The site on the proteinase inhibitor I42 chagasin domain-containing protein posed a mixed chemical problem. It offered tryptophan, tyrosine and proline rings alongside charged side chains and the backbone of a strand, so a binder had to cover nonpolar surface while accommodating polar groups that would otherwise face water. The starting design was a 69-residue minibinder.

Target sequence: MRLSPPYLLPLGLLWLAGCAHNGGSPTVTLEEDDDCPLQLESRQHLVLTLPSNPSTGYRWQVRESASRVLRSLGPEVYSEAEESGVVGSAGQSTWRFQAVQSGQDSLLLVYQRPWEVGKEPEKVFDCAISVE

Starting binder sequence: QKDLKNYILDLLYDKDKNISNVGIYDKKKDKFAHIKFKGKNPEKAEKAMEEMTEEEAKELYKKLLKKYQ

This is the structural model for those sequences.
Amino acid sequence: MRLSPPYLLPLGLLWLAGCAHNGGSPTVTLEEDDDCPLQLESRQHLVLTLPSNPSTGYRWQVRESASRVLRSLGPEVYSEAEESGVVGSAGQSTWRFQAVQSGQDSLLLVYQRPWEVGKEPEKVFDCAISVE
Amino acid sequence: QKDLKNYILDLLYDKDKNISNVGIYDKKKDKFAHIKFKGKNPEKAEKAMEEMTEEEAKELYKKLLKKYQ
């Protein structure tokens, strides 16, 4: 059998997998705005993980969910710190999305106590999302 | 989150430990109480919070204060 002659690479071509953008991970994890702006491919999953401590009354609120380009895959899920024996220690909050449409939008979350909405947020997470 | 006349309630589920984190803010006293309890059904717990009345929230808050004494 003659393998693809002008494209003959070991055991087929680099592109034999049939995905033009197969260099991307199926899931992208995001933990800081330092990685923003963020470019995703359609159908990739985005997992956002931020420090969170609900025992203080502070909660992340999604102000802009990048809904033109992302679809939410469920509610916020909290995980307490594994090695913490200290009551009230910070854990992590996780949100899961899927990139569903090309374009650009913003993912904006603020960290505040629900009764202090007129006050400057304690933390802000702001990420420009583009999907191709 | 549920915003009542005198209370704000909040629920955050810890899937790994199967624990619900419930927060209650008393608007009149400007005080916050937080408790963890085991919960197997976060959707049912969320719906219960959304349907909670002012009187039920008051009773829950009283239980939380007793636990912190």

Every structure described here was a computer model, and every binding outcome was predicted from those models rather than measured.

In the starting model, binder residues I8, Y25 and F32 surrounded target W115, while binder L12 lay against target P54, R59, E76 and Y78. Salt bridges joined binder D10 to target R59 and binder K36 to target E80. Each variant was made from and compared with the baseline, the best design up to that point.

## Variant 1: L12K+D14Y

L12K+D14Y reduced predicted binding and was not kept. In the binder loop, L12 had rested on target P54, R59, E76 and Y78, while D14 had touched Y78 and hydrogen-bonded to the E80 backbone. The variant could not be placed reliably on the target. A lysine beside target R59 may have traded nonpolar packing for charge repulsion, but the two swaps were not separated.

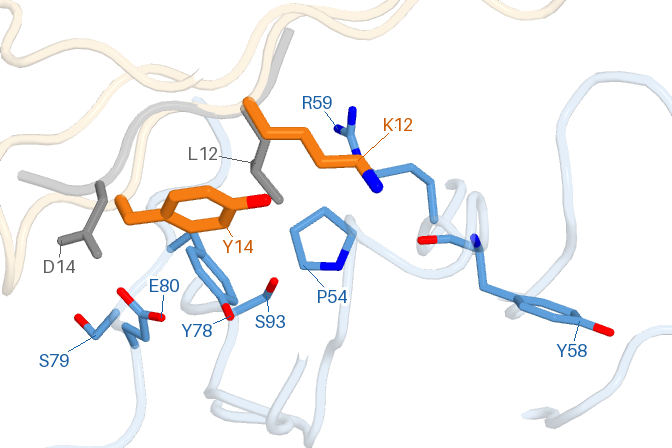
L12K+D14Y laid onto the baseline pose, with old side chains gray, new ones orange and target residues, including P54, R59, Y78 and E80, blue. Throughout, dashed lines are the polar contacts of just the one model drawn; only those that persist from model to model count as bonds in the text.

## Variant 2: Y13F

Y13F left predicted binding essentially unchanged, and the starting design remained the baseline. Both residues at this loop position made the same backbone-to-backbone hydrogen bond with target Y78, suggesting that the tyrosine hydroxyl was dispensable. Binder D10, L12 and D14 lost packing against target R59, E76 and Y78, respectively, at no evident cost.

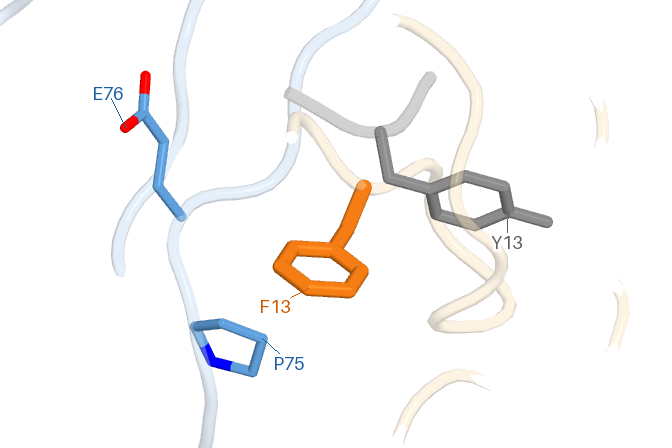
Y13F with target P75 and E76.

## Variant 3: K36S

The K36S variant was predicted to bind more weakly and was discarded. K36, on the binder's third strand, had formed a salt bridge with target E80, and the serine variant had no dependable binding pose. Serine is short and uncharged, so the loss of that ion pair was the likely cause.

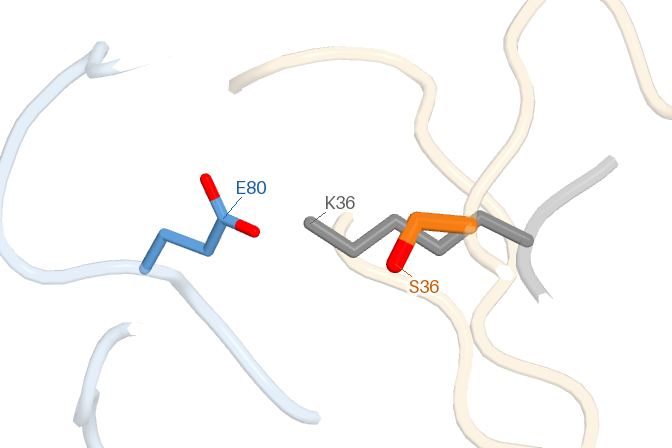
K36S with target E80.

## Variant 4: D16Q+K36H

Computed binding went down with D16Q+K36H, so the baseline stood. Binder loop residue D16 had hydrogen-bonded to target S79, and binder K36 had paired with target E80. The new model was too uncertain to assign contacts. Histidine is mostly neutral at physiological pH and probably substituted poorly for lysine, consistent with K36S, although D16Q may also have contributed.

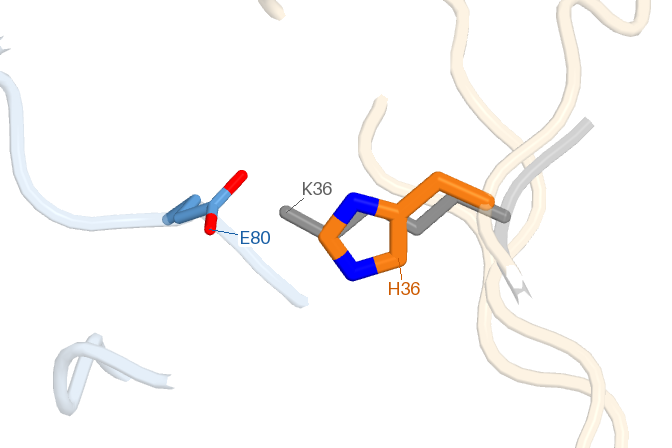
K36H with target E80.

## Variant 5: Q1M+K15E

Q1M+K15E improved predicted binding, and both swaps were carried forward. At the binder's N-terminus, M1 lay against target P114 as glutamine had. In the loop, K15 had only grazed target V77 and Y78, whereas E15 settled against V77. Methionine may have suited the nonpolar proline ring better, and the closer loop contact may have helped, but neither swap was tested alone.

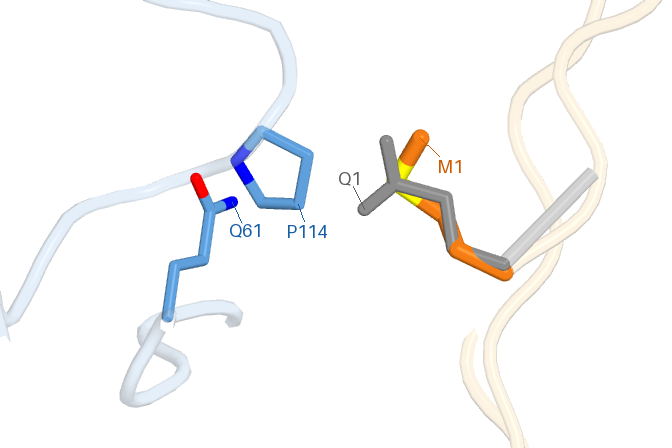
Q1M with target Q61 and P114.

## Variant 6: K17G+H34Y+P42A

The K17G+H34Y+P42A variant was predicted to bind more tightly and became the baseline. On the third strand, H34 had contacted target S55, while Y34 covered both P54 and S55. Binder F32 also gained contact with S55. G17 gave up the lysine's marginal contact with target E80 and A81, and binder position 42, in the first helix, had no stable contact before or after.

The three packing contacts lost with Y13F disappeared here too. A larger ring against the target proline was a plausible source of the gain, though the other swaps could have acted through the binder's conformation.

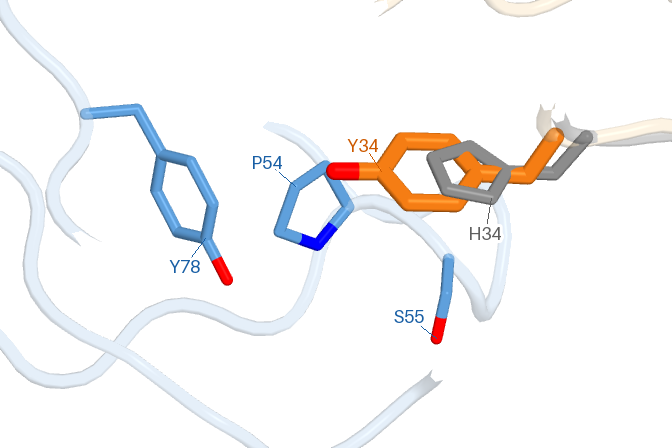
H34Y with target P54, S55 and Y78.

## Variant 7: D10Q

Predicted binding was about the same with D10Q, which was not adopted. On the binder's first strand, the aspartate's salt bridge with target R59 gave way to glutamine packing against the same arginine. The new contact may have offset the lost charge pair, and a negative charge did not appear essential here.

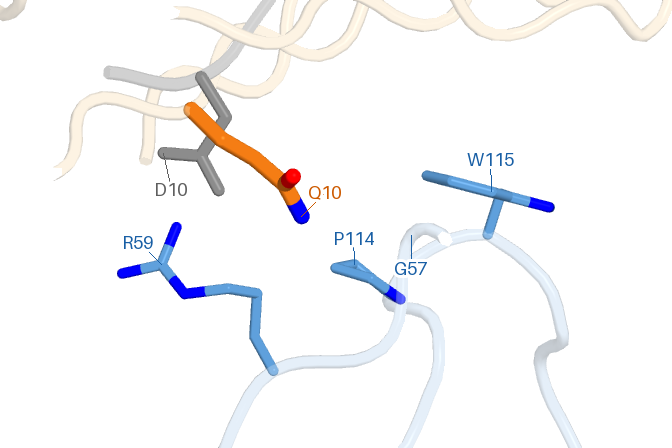
D10Q with target G57, R59, P114 and W115.

## Variant 8: A45V

A45V was predicted to boost binding and entered the baseline. Neither residue at this position in the binder's first helix made lasting contact with the target. Elsewhere, binder E15 gained a hydrogen bond to target S79, and binder K36 added packing against target E80. The effect was presumably indirect, perhaps because the bulkier valine adjusted the binder's internal packing.

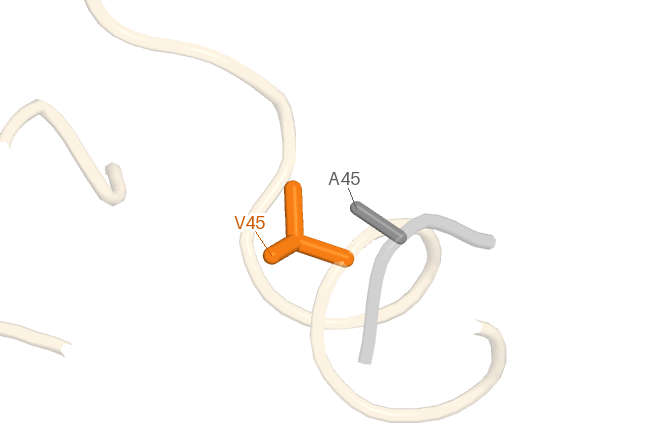
A45V, with no target residue near enough to be drawn.

## Variant 9: N21Y

N21Y gave a poorer predicted binder and was dropped. On the second strand, N21 had only brushed target Y78 and E80, whereas Y21 hydrogen-bonded to E80. However, both contacts gained with A45V were lost. The large ring may have disturbed the arrangement around target S79 and E80, costing more than its new hydrogen bond returned.

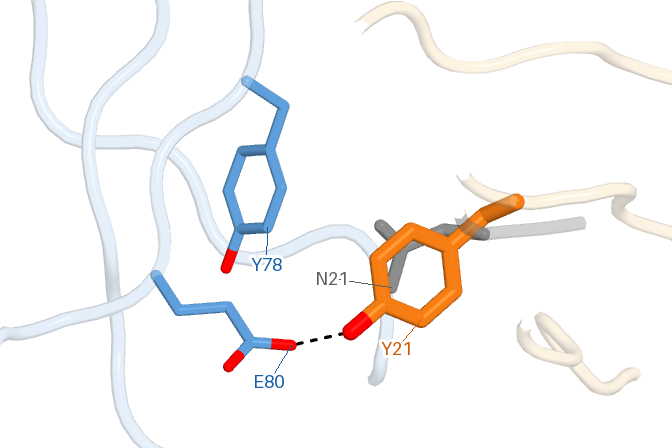
N21Y with target Y78 and E80.

## Variant 10: I8M+Y13L+E15Q

With I8M+Y13L+E15Q, computed binding went down sharply, and none of the swaps was retained. M8, on the first strand, preserved the baseline isoleucine's contacts with target P114 and W115. L13 kept the backbone hydrogen bond to target Y78 but lost the packing that Y13 had by then made against target P75. Q15 still touched target V77 but no longer bonded to S79, and binder K36 lost its packing against target E80. The changed contacts pointed toward the loop swaps without excluding a cost from I8M.

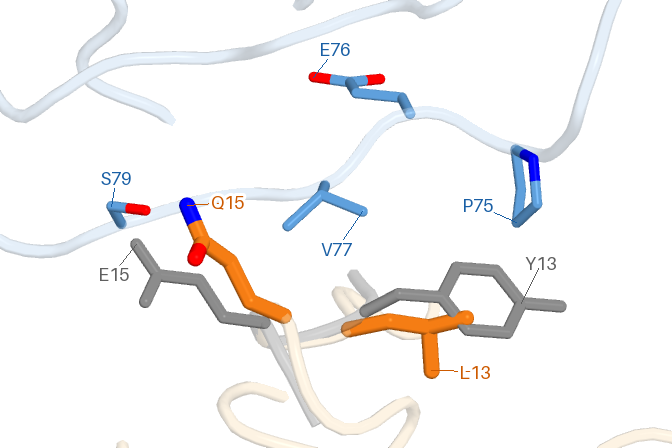
Y13L+E15Q with target P75, E76, V77 and S79.

## Variant 11: L12K+Y13V+F32N

L12K+Y13V+F32N greatly reduced predicted binding and was rejected. Binder L12 had contacted target P54, R59 and Y78, and binder Y13 had covered target P75. F32, on the third strand, had spanned target S55, T56, G57 and W115. As with the earlier variant containing L12K, no trustworthy pose emerged. Charged, smaller or polar replacements probably removed too much nonpolar surface at once, although the share of each was unknown.

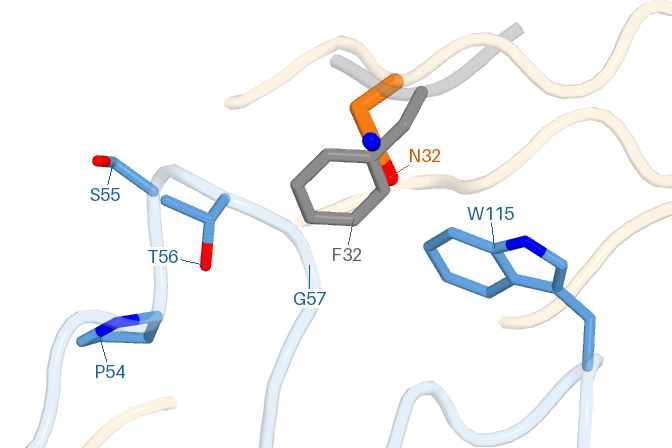
F32N laid onto the baseline pose, with target P54, S55, T56, G57 and W115.

## Variant 12: Y25L

Y25L alone was predicted to diminish binding markedly, so tyrosine stayed. Leucine still reached target W115 from the second strand, but binder E15 lost its contacts with target V77 and S79, and binder F32 lost target T56. Merely touching the tryptophan was evidently insufficient. The flat tyrosine ring, or its hydroxyl, may have held the binder in an orientation that supported these other contacts.

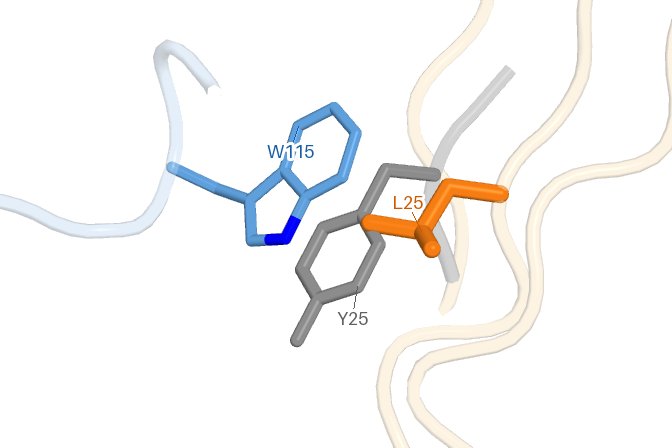
Y25L with target W115.

## Variant 13: L12F+E15N+N21H

The L12F+E15N+N21H variant was a far poorer predicted binder and was set aside. F12 retained target P54 and R59 but lost Y78. The shorter N15 only skimmed target V77 and S79, while H21 gained packing and a hydrogen bond with target E80. Binder F32 and K36 lost packing against target T56 and E80, respectively. As with N21Y, a new bond to E80 accompanied weaker predicted binding, though here a poorer loop fit could also have been responsible.

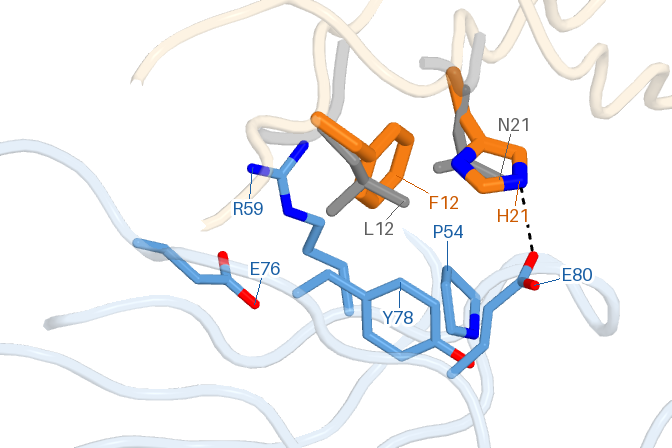
L12F+N21H with target P54, R59, E76, Y78 and E80.

## Variant 14: I8V+D14F+Y25A

Predicted binding fell steeply with I8V+D14F+Y25A, leaving the baseline in place. The smaller V8 scarcely reached target P114 and W115, although A25 still touched W115. F14, like the baseline aspartate, had only marginal contact with target V77 and Y78.

Binder E15 exchanged target V77 and S79 for a salt bridge with R96, and binder Y34 lost target P54. Binder L12 gained contact with target E76, and binder D30 hydrogen-bonded to W115. Shrinking two side chains beside the tryptophan may have let the interface shift, consistent with the sensitivity seen for Y25L.

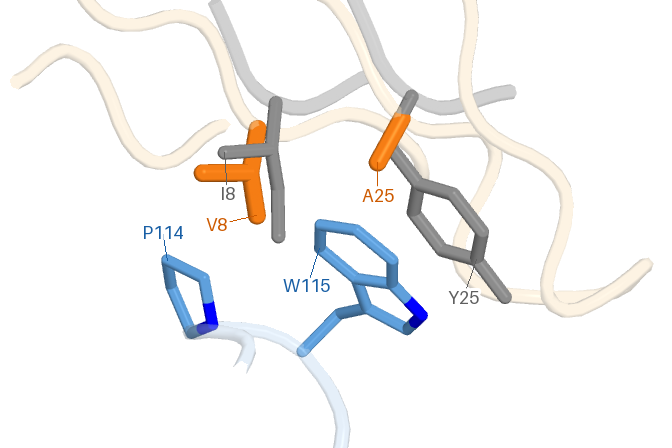
I8V+Y25A with target P114 and W115.

## Variant 15: L4F+D10F+L12F

The L4F+D10F+L12F variant was predicted to bind much more weakly and was not kept. Binder loop position 4 made no stable target contact with either residue. F10 replaced the salt bridge to target R59 with packing against P114 and W115, and F12 again lost target Y78. Binder M1 lost target P114, E15 its hydrogen bond to target S79, and F32 its contact with target T56. Because D10Q had been tolerated, poorly accommodated bulk seemed a likelier cause than the missing charge.

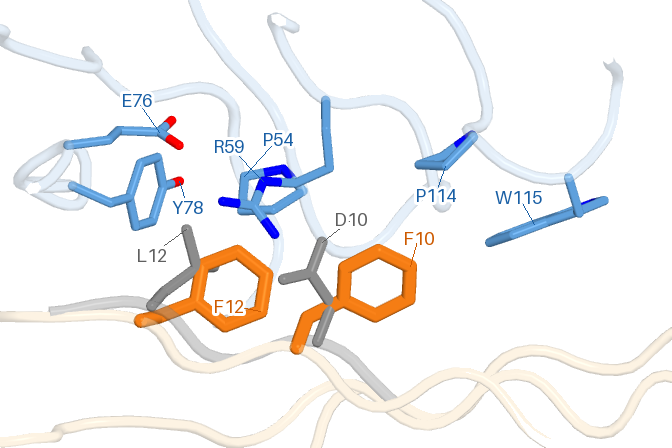
D10F+L12F with target P54, R59, E76, Y78, P114 and W115.

## Variant 16: Y13H+K62E

Computed binding went up with Y13H+K62E, which became the baseline. H13 preserved both the packing against target P75 and the backbone hydrogen bond to Y78. Binder position 62, in the second helix, had no persistent target contact in either form. Binder L12 regained target E76, and E15 moved its packing from target V77 to S79. A smaller ring may have let the loop settle better, but an indirect effect of the charge reversal was also possible.

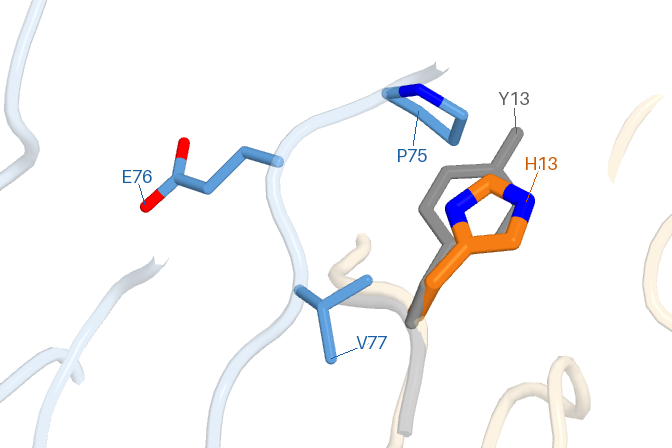
Y13H with target P75, E76 and V77.

## Variant 17: Y34H+K36V

Y34H+K36V strongly reduced predicted binding and was discarded. H34 kept the tyrosine's contacts with target P54 and S55, but V36 hardly reached target E80, losing both the salt bridge and the packing. The backbone hydrogen bond from binder L11 to target R59 also disappeared, as did E15 packing against target S79. Loss of the lysine was the likelier cause, given K36S, although the return to histidine may have added to it.

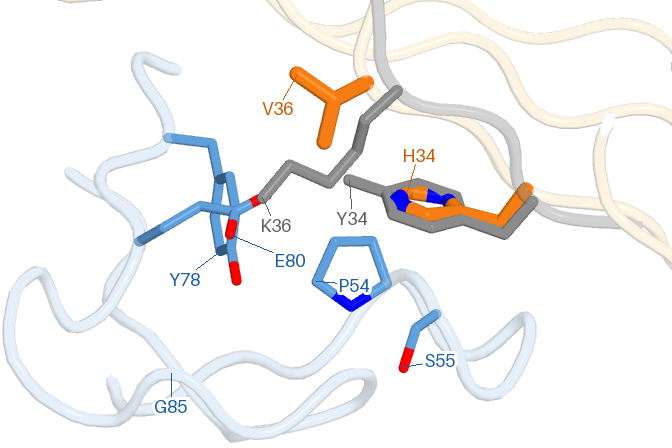
Y34H+K36V with target P54, S55, Y78 and E80.

## Final design and requirements of the site

The best design was variant 16, which carried Q1M+Y13H+K15E+K17G+H34Y+P42A+A45V+K62E and was predicted to bind far more tightly than the starting design. Its interface was modeled with confidence.

Final binder sequence: MKDLKNYILDLLHDEDGNISNVGIYDKKKDKFAYIKFKGKNAEKVEKAMEEMTEEEAKELYEKLLKKYQ

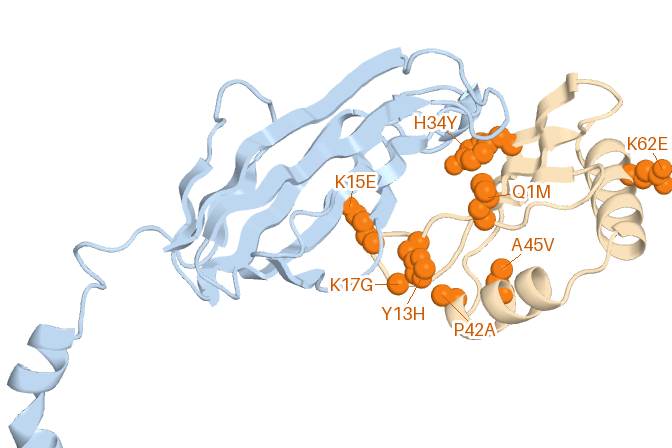
The final complex, with the target pale blue, the binder pale orange and side chains that differ from the start shown as orange spheres.

The predictions favored a closely fitted nonpolar cover for target P114 and W115, supplied by binder M1, I8, Y25 and F32, with F32 and Y34 extending it over target P54 to G57. The evidence was most direct for tyrosine at binder position 25, since the others were changed only in combination. In the binder loop, the favored arrangement had leucine at 12, a ring at 13 against target P75, and glutamate at 15 bonded to target S79. Backbone hydrogen bonds from binder positions 11 and 13 tied this loop to target R59 and Y78.

Of the two charge pairs, the predictions favored keeping lysine at binder position 36 opposite target E80, whereas position 10 accepted either aspartate or glutamine beside target R59. They also favored valine at binder position 45, outside the interface. They disfavored smaller side chains at binder position 25, neutral ones at 36 and tyrosine at 21, along with every combination that placed lysine or phenylalanine at 12. Added bulk or a new hydrogen bond was best avoided where it displaced the contacts already made with target Y78, S79 and E80.